Reshaping a minibinder for Intracellular protease 1

A tyrosine on a helix of Intracellular protease 1 offers a binder both an aromatic face and a hydrogen-bonding hydroxyl. Around it lie hydrophobic side chains, charged residues and an accessible strand edge. All structures and binding effects described here are computed; none is measured.

Target sequence: MAGKIAILLDDGFEDLEFFYPYFRVQEDNFEPVVLGVEPKLAKGKNGLYFQITETLAKHKPEEFVGLYIPGGHAPDRLRRFDEVKEFVSAFYKLGRPIGTICHGPQVLISAKVVEGVTMTSVSAIKDDLENAGAIWVNQPVVVDKNIVSSRVPDDLPFNLPALLALLPK

Starting binder: MSFDDIDDIFSEFSDSEFRRPSRRFRRILRRALEAAINGDPDSGLFFNPDDEEKQKKQKKVVKKLLELMQRELELQQ

Predicted structure:
Amino acid sequence: MAGKIAILLDDGFEDLEFFYPYFRVQEDNFEPVVLGVEPKLAKGKNGLYFQITETLAKHKPEEFVGLYIPGGHAPDRLRRFDEVKEFVSAFYKLGRPIGTICHGPQVLISAKVVEGVTMTSVSAIKDDLENAGAIWVNQPVVVDKNIVSSRVPDDLPFNLPALLALLPK
Amino acid sequence: MSFDDIDDIFSEFSDSEFRRPSRRFRRILRRALEAAINGDPDSGLFFNPDDEEKQKKQKKVVKKLLELMQRELELQQ
Repeated sequence: MAGKIAILLDDGFEDLEFFYPYFRVQEDNFEPVVLGVEPKLAKGKNGLYFQITETLAKHKPEEFVGLYIPGGHAPDRLRRFDEVKEFVSAFYKLGRPIGTICHGPQVLISAKVVEGVTMTSVSAIKDDLENAGAIWVNQPVVVDKNIVSSRVPDDLPFNLPALLALLPK
Repeated sequence: MSFDDIDDIFSEFSDSEFRRPSRRFRRILRRALEAAINGDPDSGLFFNPDDEEKQKKQKKVVKKLLELMQRELELQQ
């Protein structure tokens, strides 16, 4: 077992952006632990569901070797909760890898961990990232500090290898 | 989604012979799909069982997951 990777989730997640990393990290012997604000059967945008059984309140950031924040509408739901912002901010301070994609950076903005970071996202939140102090670039994957970011599902083949390369072996 | 649907989807990628998807990724994904069909709550993954339009969307997602994994393997070359 190479360690646990926390994946944040709520309703409206982008199915590919969640399930691809969920299965891909297992291929490299990491255990994905899906964390929500509350237990629920989360509904993806494209017809798949995932049963969230673990909550942020029951876990400490130090338990995880990595953090992944998928896109879709879920980031906009998650970013509103103080416990989400606090978990992500505390995880960031550990200096451990964070992977994200599409709208996932919305959570990083709310946790106030993007200032001075070069990163990407779906184009719709470019201005949000720049106004929060990030340096936005249009690339399939951007690696800066401990943050690995990508734009859209077709970028996942660049996103996951870059994240996995930063994780302990 | 049915076991026949899983067989159909996964066979499509076996016929792309120049580069195979990761066997481990395929196995993990396939086992999760089969567990979901059997109603295994430990799989985490669930289908919307009775909506034909949603079944088509589910199949598209599964096909795209395999395509993305195949693309990743190709980039590693």

That tyrosine is target Y20, next to F19 and F23. The binder covers this patch with its third and fourth helices, while a loop pairs with the backbone of target Y49 and Q51. Each candidate adds binder substitutions to the incumbent, the best design so far, initially the starting binder.

The first candidate combines L45->Y and L65->Y. Loop residue L45 rests on target F19 and L48; L65, in the fourth helix, on target L16, F19 and Y20. With these substitutions, predicted affinity falls. Y65 adds target F23, but Y45 finds no stable partner and the loop's backbone bond to target Q51 disappears, suggesting crowding.

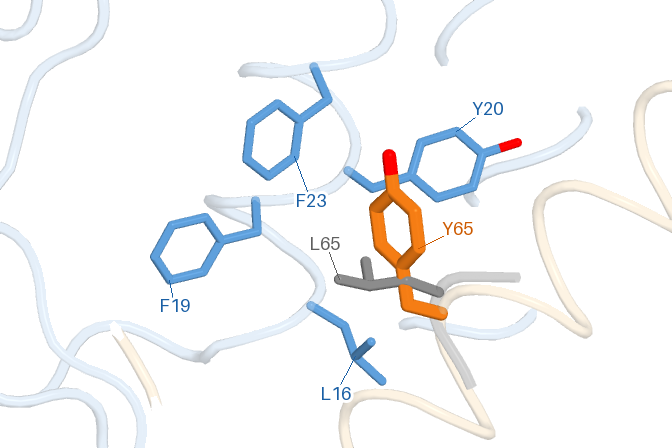
L65->Y beside target L16, F19, Y20 and F23, with the old side chain gray, the new orange and target residues blue. Only one of the repeated predictions is pictured each time, with dashes for its possible hydrogen bonds; the discussion ignores those that don't recur across predictions.

Next, L45->I accompanies L65->Y, replacing the same leucines around target F19. This binder is predicted to engage less tightly than the incumbent. I45 only grazes target Y49, and binder F25 loses target F23 as Y65 reaches it. The rings may compete for space.

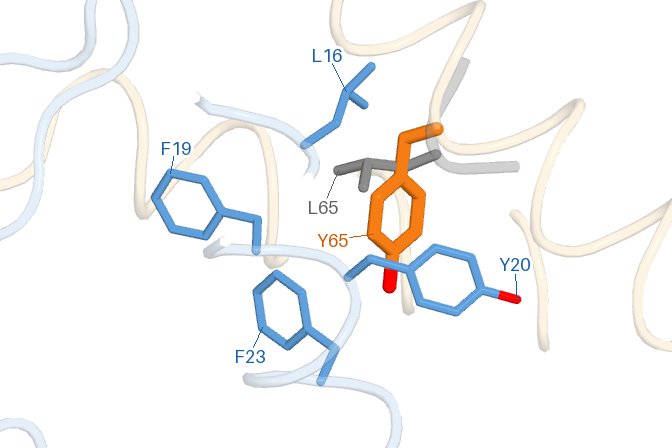
L65->Y among target L16, F19, Y20 and F23.

V61->W and Q76->E alter the fourth helix, where V61 contacts target D15 and L48, and Q76 brushes target R24. Modelled affinity decreases. W61 trades target D15 for L16 and F19, while E76 has no lasting contact. The contacts do not clearly explain the decline.

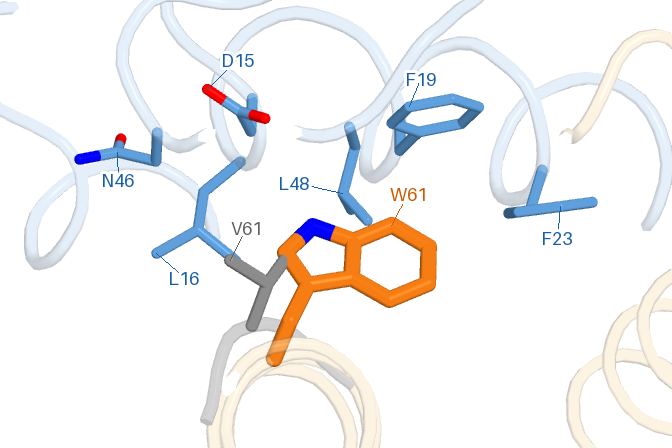
V61->W near target D15, L16, F19 and L48.

Another candidate pairs V61->W, at the valine against target D15 and L48, with L68->F, whose leucine meets target Y20 and P157. All told, it is predicted to bind far more weakly. Both rings touch more of the target, yet hydrogen bonds from binder 68 to target Y20 and binder Q58 to target G47 vanish. Their bulk may unseat the helix.

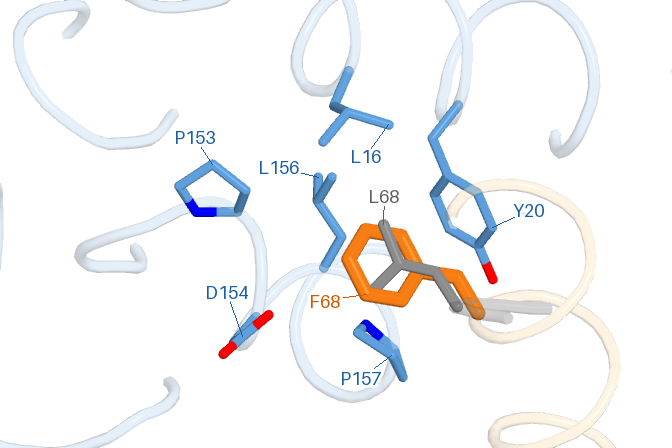
L68->F with target L16, Y20, P153, D154, L156 and P157.

G44->N, F46->V and K64->Q come together. In the loop, G44 and F46 bond to the backbone of target Q51 and Y49, and F46 touches target L41 and Q51; helical K64 contacts target L16 and forms a salt bridge with target D154. The predicted interaction strengthens, making this the incumbent. N44 adds packing on target F50 and another hydrogen bond to Q51. V46 keeps the strand pairing, plausibly helped by valine's preference for extended backbones, while Q64 gives up the salt bridge. Individual contributions remain unresolved.

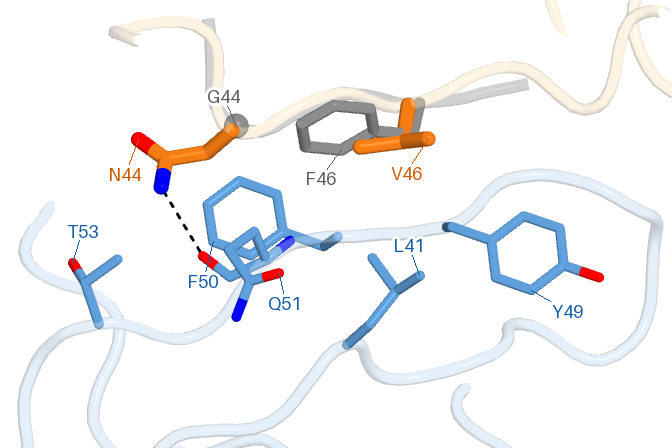
G44->N and F46->V along target L41, Y49, F50 and Q51.

K57->L, Q58->F and Q64->N follow in the fourth helix. K57 skims target N46, Q58 bonds to target G47 and touches L48, and Q64 meets target L16. Predicted engagement stays about level, and the incumbent remains. L57 makes only glancing contact, N64 retains target L16, and F58 retains target L48 without the hydrogen bond. These positions seem tolerant, though effects could cancel.

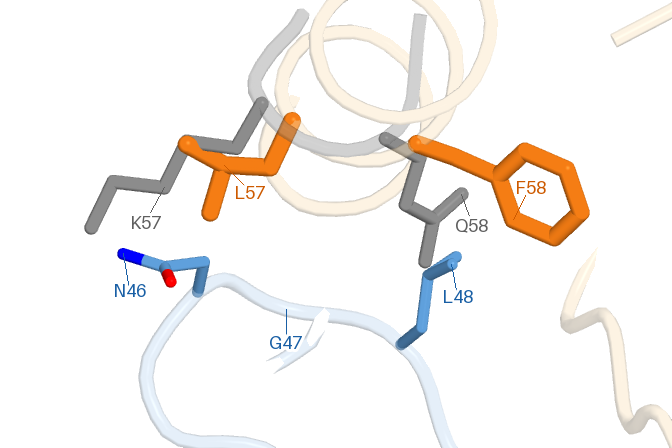
Q58->F and K57->L beside target N46, G47 and L48.

The next candidate carries R24->K, F25->A and Q64->I. In the third helix, binder R24 contacts target E27 and N29, and F25 lies against target Y20, F23 and R24; Q64 touches target L16. Computed affinity drops. K24 and I64 keep their partners, but A25 reaches only target E27. Losing the ring's hydrophobic cover is the likeliest cost.

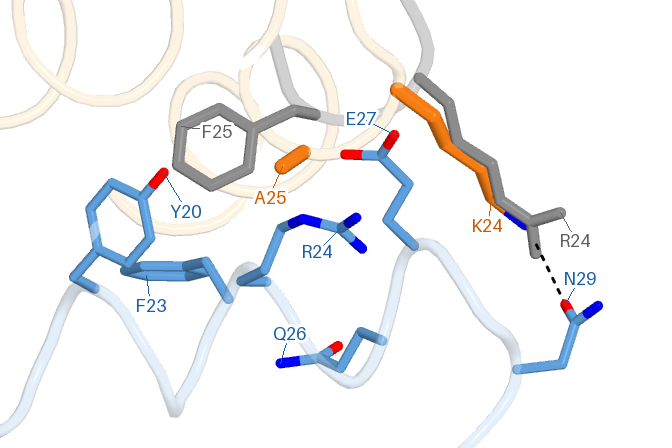
F25->A and R24->K near target Y20, F23, R24, E27 and N29.

R24->K returns with M69->K. Binder R24 meets target E27 and N29, while M69, in the fourth helix, rests on target Y20. This binder is expected to engage more tightly and becomes the incumbent. K24 adds a bond to the backbone of target E27, K69 forms a salt bridge with that glutamate, and binder L65 gains target F23. These gains may outweigh repulsion between K69 and target R24.

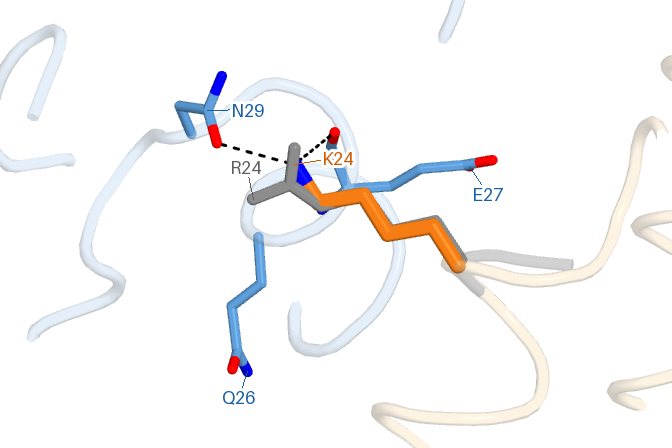
R24->K beside target Q26, E27 and N29.

N48->L, R71->I and E72->N are tested together. Loop residue N48 grazes target Y49. On the fourth helix, R71 and E72 form salt bridges with target D154 and R24 respectively, and E72 hydrogen-bonds to target Y20. Predicted affinity is lower than the incumbent's. Binder L48 settles against target L41 and Y49, but I71 and N72 retain only target P157. The missing polar bonds probably matter more.

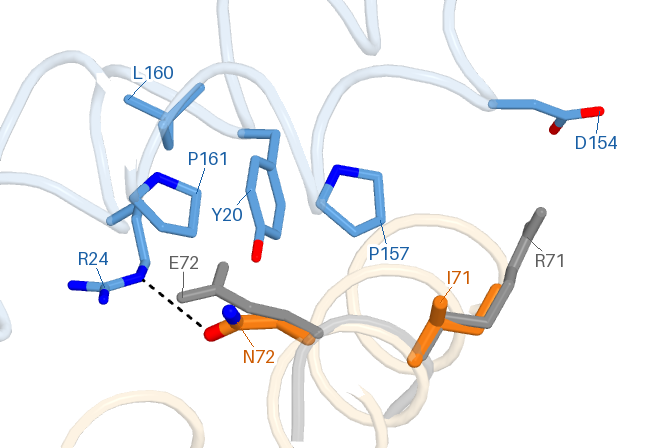
E72->N and R71->I near target Y20, R24, D154, P157 and P161.

F25->Y and L65->F change residues that share target Y20 and F23. Overall, the candidate is predicted to bind much more weakly. Y25 has no persistent contact, and F65 loses target L16. The patch may lack room for either the added hydroxyl or another ring.

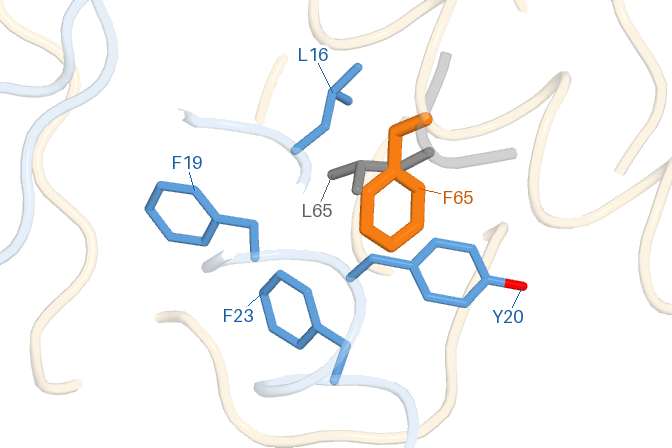
L65->F with target L16, F19, Y20 and F23.

L65->Y, R71->I and E72->V replace the leucine on the aromatic patch and the charged partners of target D154 and R24. The modelled interaction weakens sharply. No reliable binding arrangement emerges, so new contacts cannot be assigned; crowding combined with lost salt bridges is one possibility.

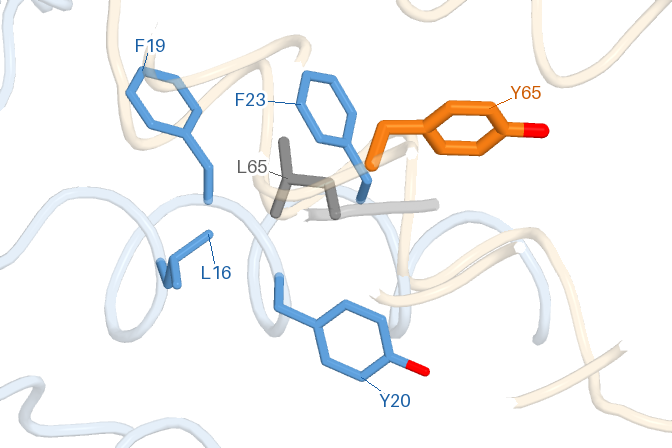
L65->Y, overlaid on the incumbent's pose, with target L16, F19, Y20 and F23.

P21->N, F25->K and V46->L span two loops and the third helix. P21 brushes target E27, F25 covers target Y20 and F23, and V46 pairs with target Y49. Predicted engagement fades steeply. The binder shifts, and none of the new residues holds a contact. Lysine is probably a poor replacement for a ring beside positively charged target R24.

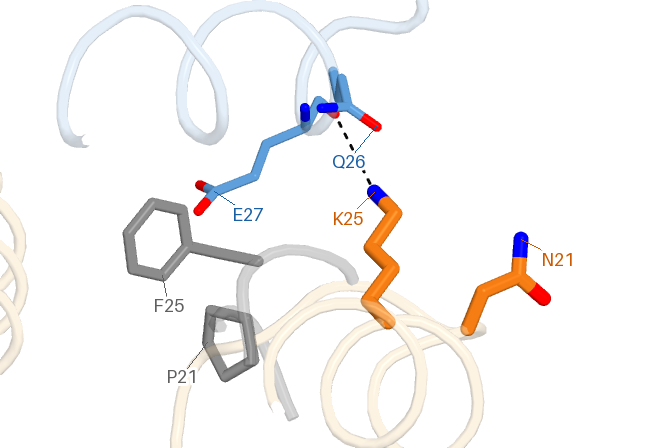
F25->K and P21->N near target Q26 and E27, with the old binder overlaid on the new pose.

F25->W and I28->F enlarge third-helix neighbours that both touch target F23 and E27. With this pair, computed affinity falls a long way. W25 stays on the aromatic patch, but F28 keeps only target Q26, and binder L65 loses target F23. Larger rings apparently disturb the shared packing.

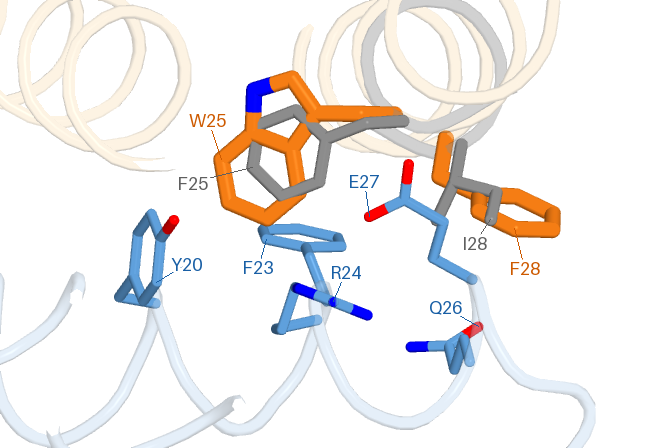
F25->W and I28->F against target Y20, F23, R24, Q26 and E27.

N44->L, L45->Y and K69->G replace the partners of target Q51, of target F19 and L48, and of target E27, respectively. This binder is predicted to engage far less tightly. L44 loses the strand bonds, Y45 keeps only target L48, and G69 cannot form a salt bridge. Glycine may also destabilize the helix.

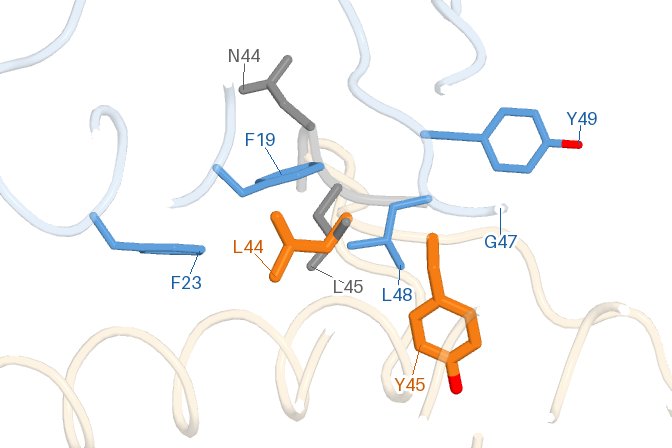
N44->L and L45->Y near target F19, L48 and Y49, with the old binder overlaid on the new pose.

K24->P, F25->Y and L68->K affect both helices. K24 bonds to target E27 and N29, F25 covers target Y20 and F23, and L68 nestles among target L16, Y20, L156 and P157. Expected affinity is greatly reduced. The complex cannot be placed with confidence. Proline may distort the helix, while lysine brings charge to a hydrophobic surface.

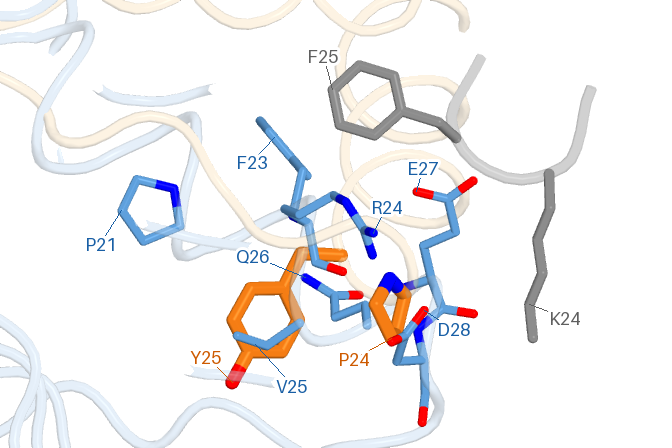
F25->Y and K24->P, overlaid on the incumbent's pose, near target F23, R24 and E27.

V46->L, V61->T and L65->Y come next. V46 touches target L41 and Y49, V61 target D15, N46 and L48, and L65 the aromatic patch. Taken together, they give far weaker predicted binding. L46 keeps only its backbone bond, T61 bonds to target N46, and Y65 loses target L16. Binder F25 leaves target Y20, F23 and R24, again suggesting competition between rings.

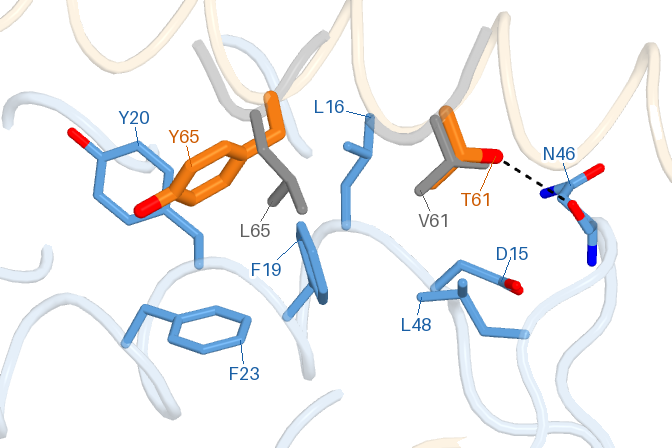
L65->Y and V61->T with target L16, F19, Y20, F23, N46 and L48.

S22->A, K54->I and Q70->K lie at the margins: loop residue S22 and helical Q70 have no regular contact, and helical K54 grazes target Y49. The predicted interaction strengthens, and this candidate becomes the incumbent. I54 rests against target G47, whose lack of a side chain may suit a branched hydrophobic neighbour. A22 and K70 remain out of contact, so any contribution from them is unexplained.

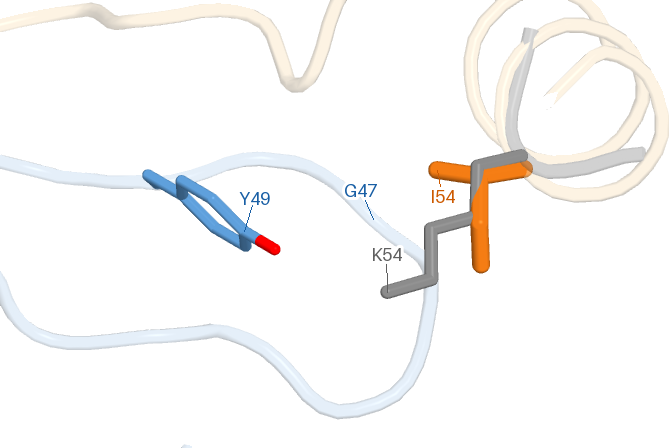
K54->I beside target G47 and Y49.

That incumbent is the best design overall, carrying S22->A, R24->K, G44->N, F46->V, K54->I, K64->Q, M69->K and Q70->K. Its interface is confidently modelled, and its predicted binding is far better than the starting binder's.

Final binder: MSFDDIDDIFSEFSDSEFRRPARKFRRILRRALEAAINGDPDSNLVFNPDDEEIQKKQKKVVKQLLELKKRELELQQ

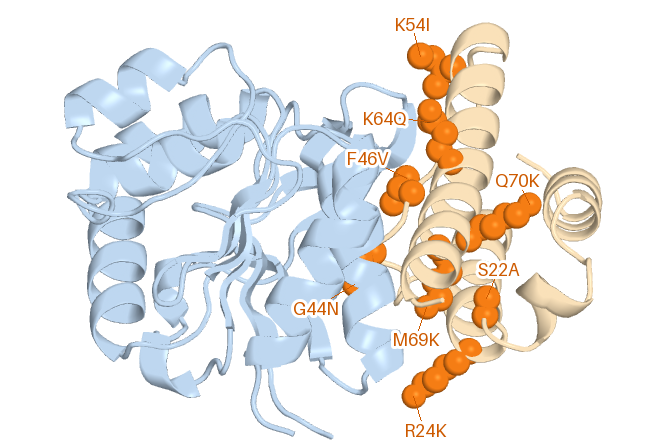
The final complex, with the target pale blue, the binder pale orange and substituted side chains as orange spheres.

For this target, the predictions favor a closely fitted hydrophobic core: binder F25, I28 and L65 around target Y20 and F23, with L68 toward target P157 and V61 against target L48. In the binder's loop, they favor N44 and V46 pairing with the target strand, with leucine between them. Around the edge, they favor binder K24 and K69 facing target E27, E72 meeting target Y20 and R24, and I54 against target G47.

Because substitutions come in groups, these preferences are inferences. The predictions discourage replacing binder F25 or L45, putting aromatic rings at binder 28, 61, 65 or 68, and removing the charges at binder 71 and 72. Larger side chains can add contacts of their own while costing their neighbours theirs.